A valine on the edge of a β-sheet sits at the center of this binding site, offering its backbone to a partner strand and its side chain to a partner helix. It belongs to the target, a chemotaxis phosphatase CheX-like domain-containing protein from the Bacillus cereus group. All structures and binding effects here are model predictions, and experiments might show otherwise.

Target sequence: MRADYINAILNSSRQTVQTLFGVEPEKKEMYVTDILETPYSHILHFQLDGELFGVFAISFPEEVAIEMCKKMTGGMVETLDDMGLSALEESGNMIKGGIVNSLGEWNSDIPMVLLLNKNELALLPTQTLVIEAESEIGPMQFHISVHSMN

Starting binder, a 64-residue minibinder: MRLRISASKTTKSGNRIKVSAFLPEGTSKDVIDRIKELLAEILDNPDDEELVIELFFEIRDILS

Computed backbone of the complex, before any changes:
Amino acid sequence: MRADYINAILNSSRQTVQTLFGVEPEKKEMYVTDILETPYSHILHFQLDGELFGVFAISFPEEVAIEMCKKMTGGMVETLDDMGLSALEESGNMIKGGIVNSLGEWNSDIPMVLLLNKNELALLPTQTLVIEAESEIGPMQFHISVHSMN
Amino acid sequence: MRLRISASKTTKSGNRIKVSAFLPEGTSKDVIDRIKELLAEILDNPDDEELVIELFFEIRDILS
Repeated sequence: MRADYINAILNSSRQTVQTLFGVEPEKKEMYVTDILETPYSHILHFQLDGELFGVFAISFPEEVAIEMCKKMTGGMVETLDDMGLSALEESGNMIKGGIVNSLGEWNSDIPMVLLLNKNELALLPTQTLVIEAESEIGPMQFHISVHSMN
Repeated sequence: MRLRISASKTTKSGNRIKVSAFLPEGTSKDVIDRIKELLAEILDNPDDEELVIELFFEIRDILS
């Protein structure tokens, strides 16, 4: 299927999110839009390069970011201080690892993973699939601005 | 000004799922009709995740 890479990215990221944070995101809305943007304050941003290129992102409000940090640290972190931000960045690296593993048949990598605030996101005019999900720790969006060279 | 085509359906569990596409102003009727058909097919098969993603990929491709 031409969209198999989208399924690979979404399935692996959902599984890693479940493993790290103990949540099962439930799809509430799905849409295609002409720009990479989010209403949420925090973004795990994955830059793809190779046969697949572009951006995959997971965005969420601050209260969800805090809950993610609590889950990563066994409750030792209750704010987005330096330890909390480091834990959230590490979750991004673990999600990247799952994605790269799931993309084994595409000659692609994720050279850059960033934790961004909303005001740091470049609003790229690119066709994007967005999945709005609700989870036990709150809402999040999955953004697929990834394309194939084929 | 862009147009939004939306549709929604209530699942068996009682949850409402919404699907949409944002189209450029001046999109032809044939393209609009095709996208409506794809959104309707997604809502007819909301639990078939691979099909849903494939149909959204087609919509994104049409609009690219």

That valine is the target's V32. The binder's second strand pairs with the target's K28, M30 and V32 through backbone hydrogen bonds. Its second helix lies across the target's M30, V32 and L129 and reaches the N-terminal helix around A3 and I6. Changes always refer to binder residues.

The first mutant, K18N, makes predicted affinity fall sharply. On the binder's second strand, asparagine keeps lysine's backbone bonds to the target's K28 and M30 and still rests against E29. Losing a positive charge beside that glutamate might matter, but the contacts do not explain the drop. The starting design stays.

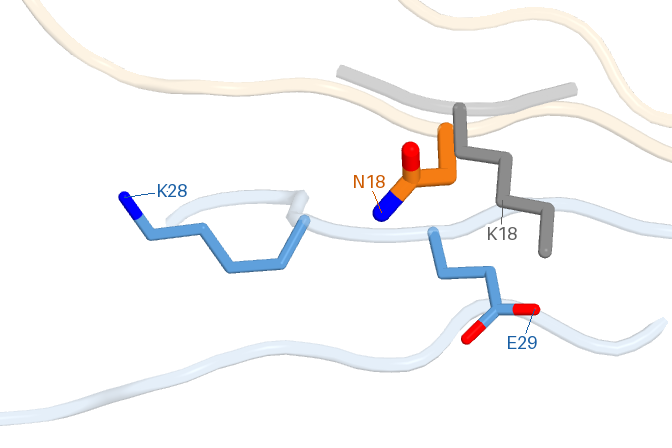
K18N beside the target's K28 and E29, with the old side chain gray, the new one orange and target residues blue. These views use one predicted model apiece and draw its polar contacts as dashes; the text counts only contacts that most of the models share.

With S20A+F57L+R60L+S64A, predicted affinity rises. On the binder's second helix, L57 keeps phenylalanine's contacts with the target's R2, A3 and I6, loses Y5 and adds a backbone hydrogen bond to R2. L60 gives up arginine's hydrogen bonds to the target's Y5, I144, V146 and H147, but still packs against V32 and Q127 and gains a backbone bond to Q127. A20 preserves the strand pairing, and position 64 only grazes the target. Leucine may suit the nonpolar V32 better than a charged group, though no single change can be credited. All four are carried forward.

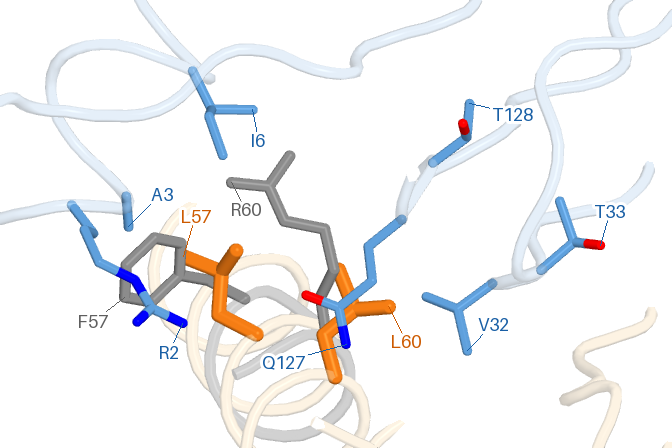
R60L and F57L with the target's R2, A3, I6, V32 and Q127.

K18N is tried again on this new background, and predicted affinity rises. This time N18 adds a hydrogen bond to the target's E29, and the binder's E49 regains a salt bridge with the target's R14. The same change can evidently act differently as its surroundings change. This mutant becomes the best design so far.

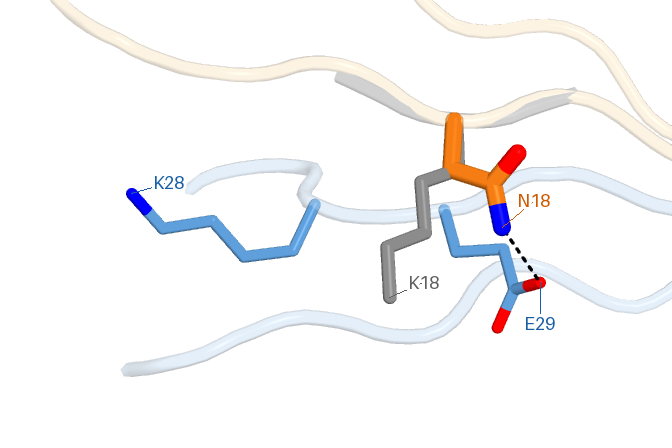
K18N next to the target's K28 and E29.

Predicted affinity falls with N15K+N18K+L60R. The binder's K15 turns a hydrogen bond with the target's E26 into a salt bridge, while K18 loses the hydrogen bond to E29. R60 reaches the target's Y5 and V146 again but leaves V32. Two of these changes undo parts of earlier gains, and the new polar contacts apparently do not compensate. None is kept.

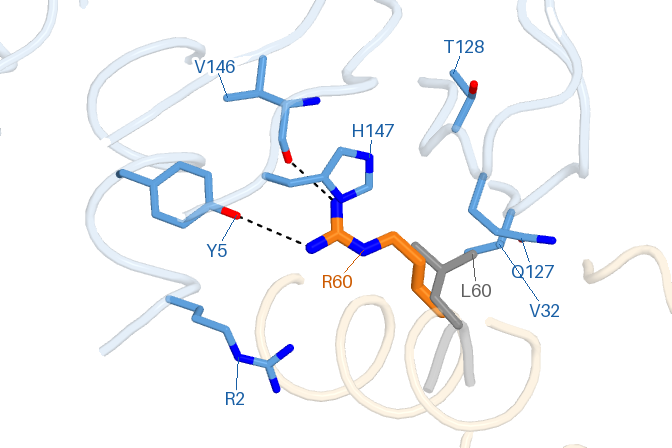
L60R among the target's Y5, V32, Q127, V146 and H147.

A21V+F22Y+L57Y+D61Y also lowers predicted affinity and is set aside. On the binder's strand, V21 and Y22 make the same contacts as their predecessors. On the helix, Y57 leaves the target's R2 and A3 for L129, I144 and the backbone of V146, while Y61 trades a salt bridge with R2 for packing against M1. Both tyrosines thus let go of the target's R2, a plausible source of the loss.

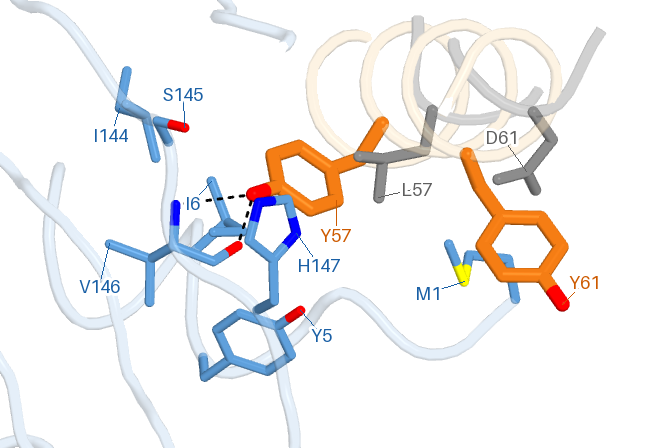
L57Y and D61Y with the target's M1, I6, I144 and V146.

For A20Y+E50R+V52A+F56M, predicted affinity falls steeply. The binder's Y20 adds contacts with the target's E29 and Y31, but the salt bridge from the binder's R4 to E29 disappears, perhaps displaced by the ring. R50 replaces a like-charge pairing with packing against the target's D4. A52 still touches the target's M30 with a smaller side chain, and M56 keeps all of phenylalanine's partners. The cost cannot be assigned to one change, and the mutant is dropped.

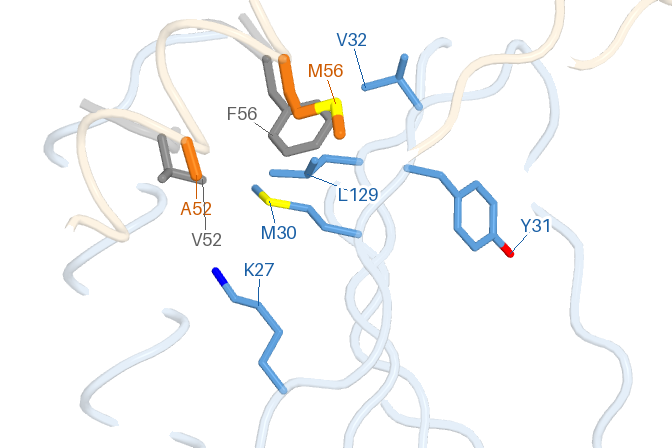
F56M and V52A against the target's M30, Y31, V32 and L129.

F22I+V31D+F56M raises predicted affinity. The binder's I22 keeps its backbone pairing with the target's V32 and its packing on Y31 and T33, while D31, in the first helix, has no steady target contact. M56 again covers the target's M30, Y31, V32 and L129, so methionine alone is unlikely to explain the previous drop. Slimmer side chains may let the surfaces settle together: the binder's P24, I53 and E54 gain contacts with the target's D34, M30 and M1, respectively, although a few others go, including N18's backbone pairing with K28. This is now the best design so far.

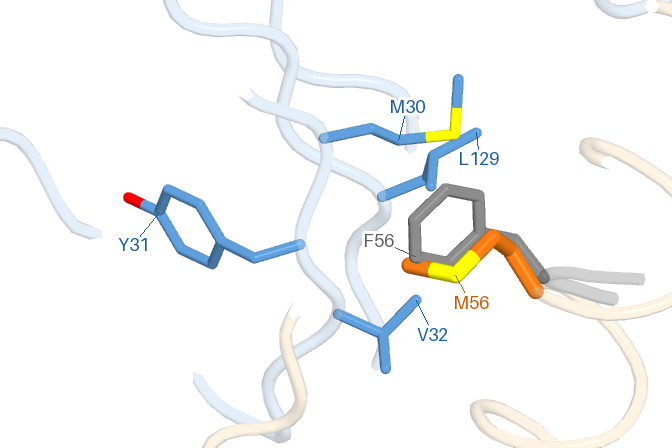
F56M with the target's M30, Y31, V32 and L129.

A7G+I32V+E50N leaves predicted affinity about the same. Binder positions 7 and 32 make no steady contact with the target. N50 removes a negative charge near the target's D4 and hydrogen-bonds to N7, while the binder's I53 loses its contact with M30. The changes are not adopted.

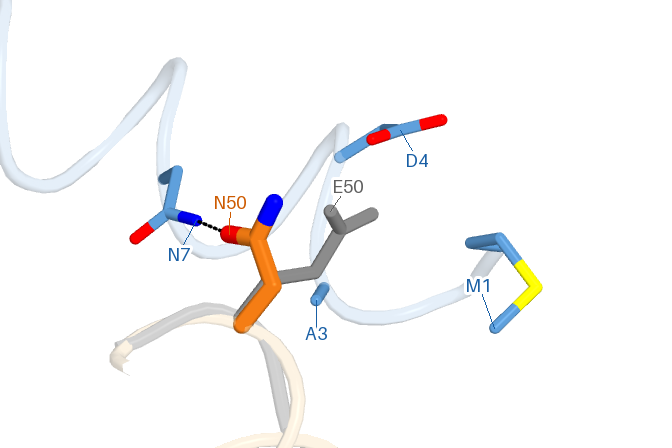
E50N near the target's A3, D4 and N7.

Predicted affinity holds steady with L3V. Neither side chain at this binder loop position has a lasting contact with the target, which fits the result. Leucine stays.

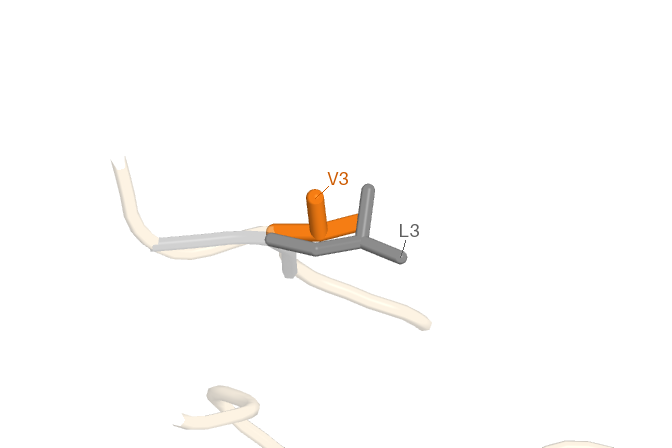
L3V, with no target residue close enough to be drawn.

With E50N alone, predicted affinity is essentially unchanged. The binder's N50 packs against the target's A3 and hydrogen-bonds to N7, and the like-charge pairing with D4 is gone. This looks like a useful repair, but the spot may be exposed enough for water to screen the charges and compete for the bond. E50 remains.

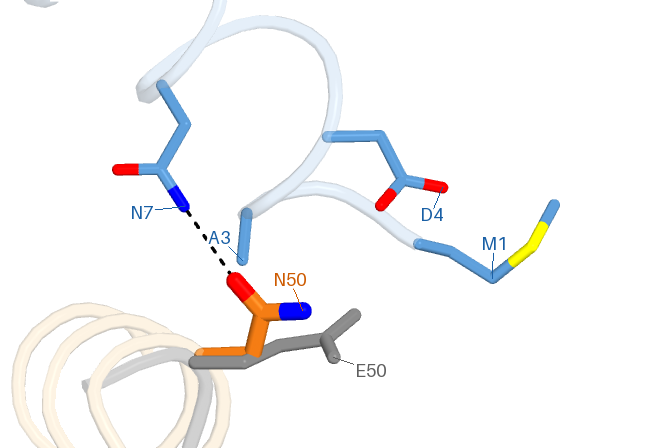
E50N with the target's M1, A3, D4 and N7.

Predicted affinity falls for R2K+I22L+E49D+V52E. In the binder's N-terminal loop, K2 holds the target's T33 and D34 but loses E37, which arginine's broader charged group also reaches. L22 keeps the old contacts, and position 49 has no steady partner before or after. E52 gains a salt bridge with the target's K27 but puts a charge against the nonpolar M30. That mismatch or the lost bridge could be responsible, and the set is discarded.

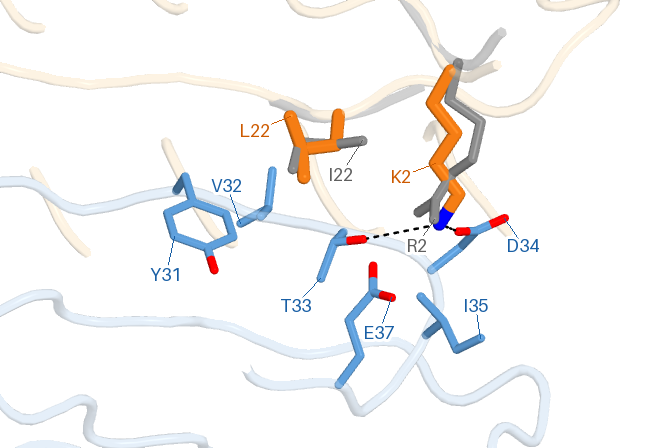
I22L and R2K beside the target's Y31, V32, T33, D34 and E37.

V52L+M56Y+D61S+L63Q brings a large fall in predicted affinity. All four lie on the binder's second helix. L52 adds the target's I131 to its M30 contact, while Y56 abandons M30 and Y31 and reaches toward I6, Q127, V146 and H147. S61 loses the salt bridge to the target's R2, and Q63 leaves V32 and T33 for Q127. The whole binder shifts, suggesting that the new contacts come at the expense of its original fit. The best design so far is unchanged.

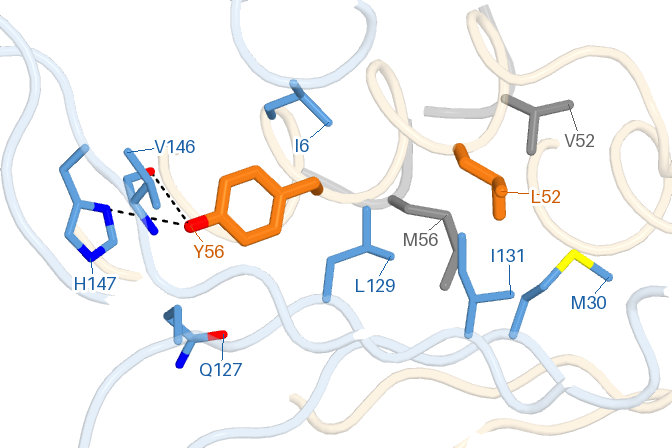
M56Y and V52L among the target's I6, M30, Q127, I131, V146 and H147.

E50D makes no real difference to predicted affinity. The shorter binder side chain hydrogen-bonds to the target's N7 and keeps its negative charge near D4. Like asparagine, it gains a bond with no apparent benefit and is not kept.

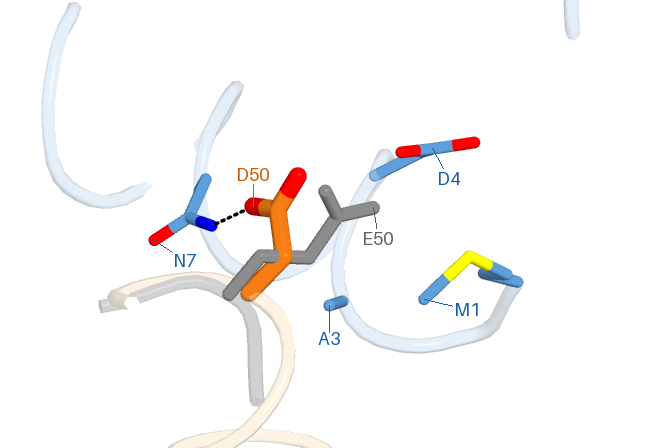
E50D near the target's D4 and N7.

With L60M+D61T+L63E, predicted affinity falls a long way. The model cannot place this binder reliably, so its new contacts are unknown. The changes replace two binder leucines that cover the target's V32, one of them with a charged residue, and remove the aspartate that pairs with the target's R2. Any of these could undermine the helix's hold, and none is carried forward.

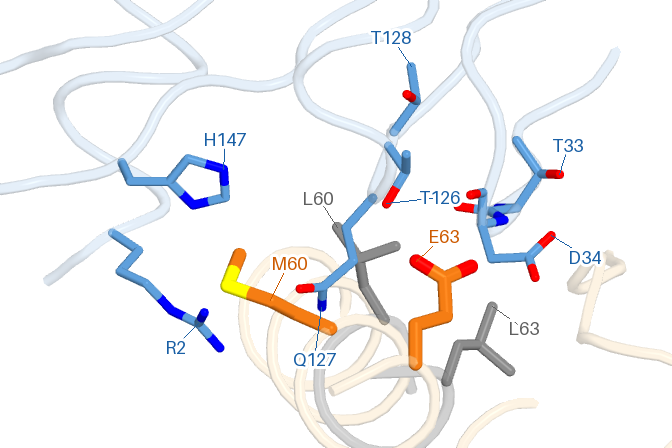
L60M and L63E, laid onto the earlier design's pose, near the target's T33, D34, Q127 and T128.

The single change L57V lowers predicted affinity. The binder's V57 touches the target's M1 but loses leucine's packing and backbone bond with R2. The binder's E54 also loses its bond to that arginine's backbone. Valine is shorter and less suited to helices, so it may seat this turn less well. L57 stays.

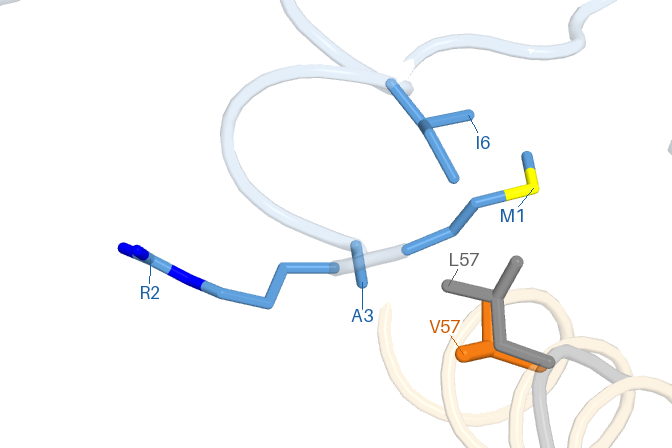
L57V beside the target's M1, R2, A3 and I6.

Predicted affinity stays level with L63F. Near the end of the binder's helix, the ring keeps the contacts with the target's V32 and T33 and adds D34 and Q127, while the binder's L60 loses its backbone bond to Q127. There seems to be room for a larger nonpolar group but no net reward, so leucine is retained.

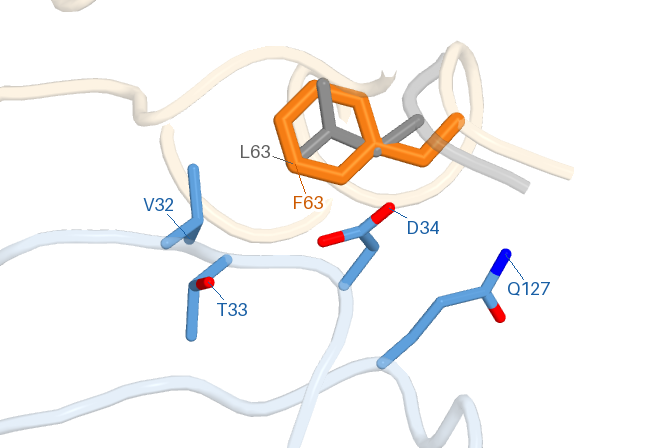
L63F with the target's V32, T33, D34 and Q127.

The best design overall carries K18N+S20A+F22I+V31D+F56M+F57L+R60L+S64A. Its predicted affinity is far above that of the start, and its interface is modelled with confidence.

Final binder: MRLRISASKTTKSGNRINVAAILPEGTSKDDIDRIKELLAEILDNPDDEELVIELMLEILDILA

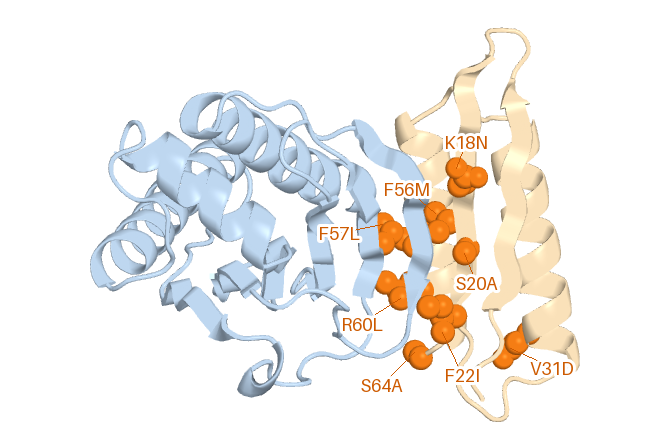
The final complex, with the target pale blue, the binder pale orange and side chains that differ from the start as orange spheres.

For this target, the predictions favor a strand that pairs with the backbone of M30 and V32. In the best design, that strand has asparagine at 18, whose benefit depends on the background, a small residue at 20 and a nonpolar one at 22. Alongside it, the predictions favor a helix that covers the target's M30, V32 and L129 with nonpolar, mostly medium-sized side chains: the binder's V52, I53, M56, I59, L60 and L63. Leucine at 57 is preferred to valine against the target's N-terminus. Salt bridges line the rim, from the binder's R2 to the target's D34 and E37, from R4 to E29, and from D61 to the target's R2. Binder position 50 accepts glutamate, aspartate or asparagine about equally.

The predictions disfavor mutants with tyrosine at binder position 20, 56 or 57, a charge at 52, 60 or 63, or no aspartate at 61, although each of these was tested only alongside other changes. Added contacts alone are a poor guide, and the favored designs keep both the strand pairing and the nonpolar cover over the target's V32.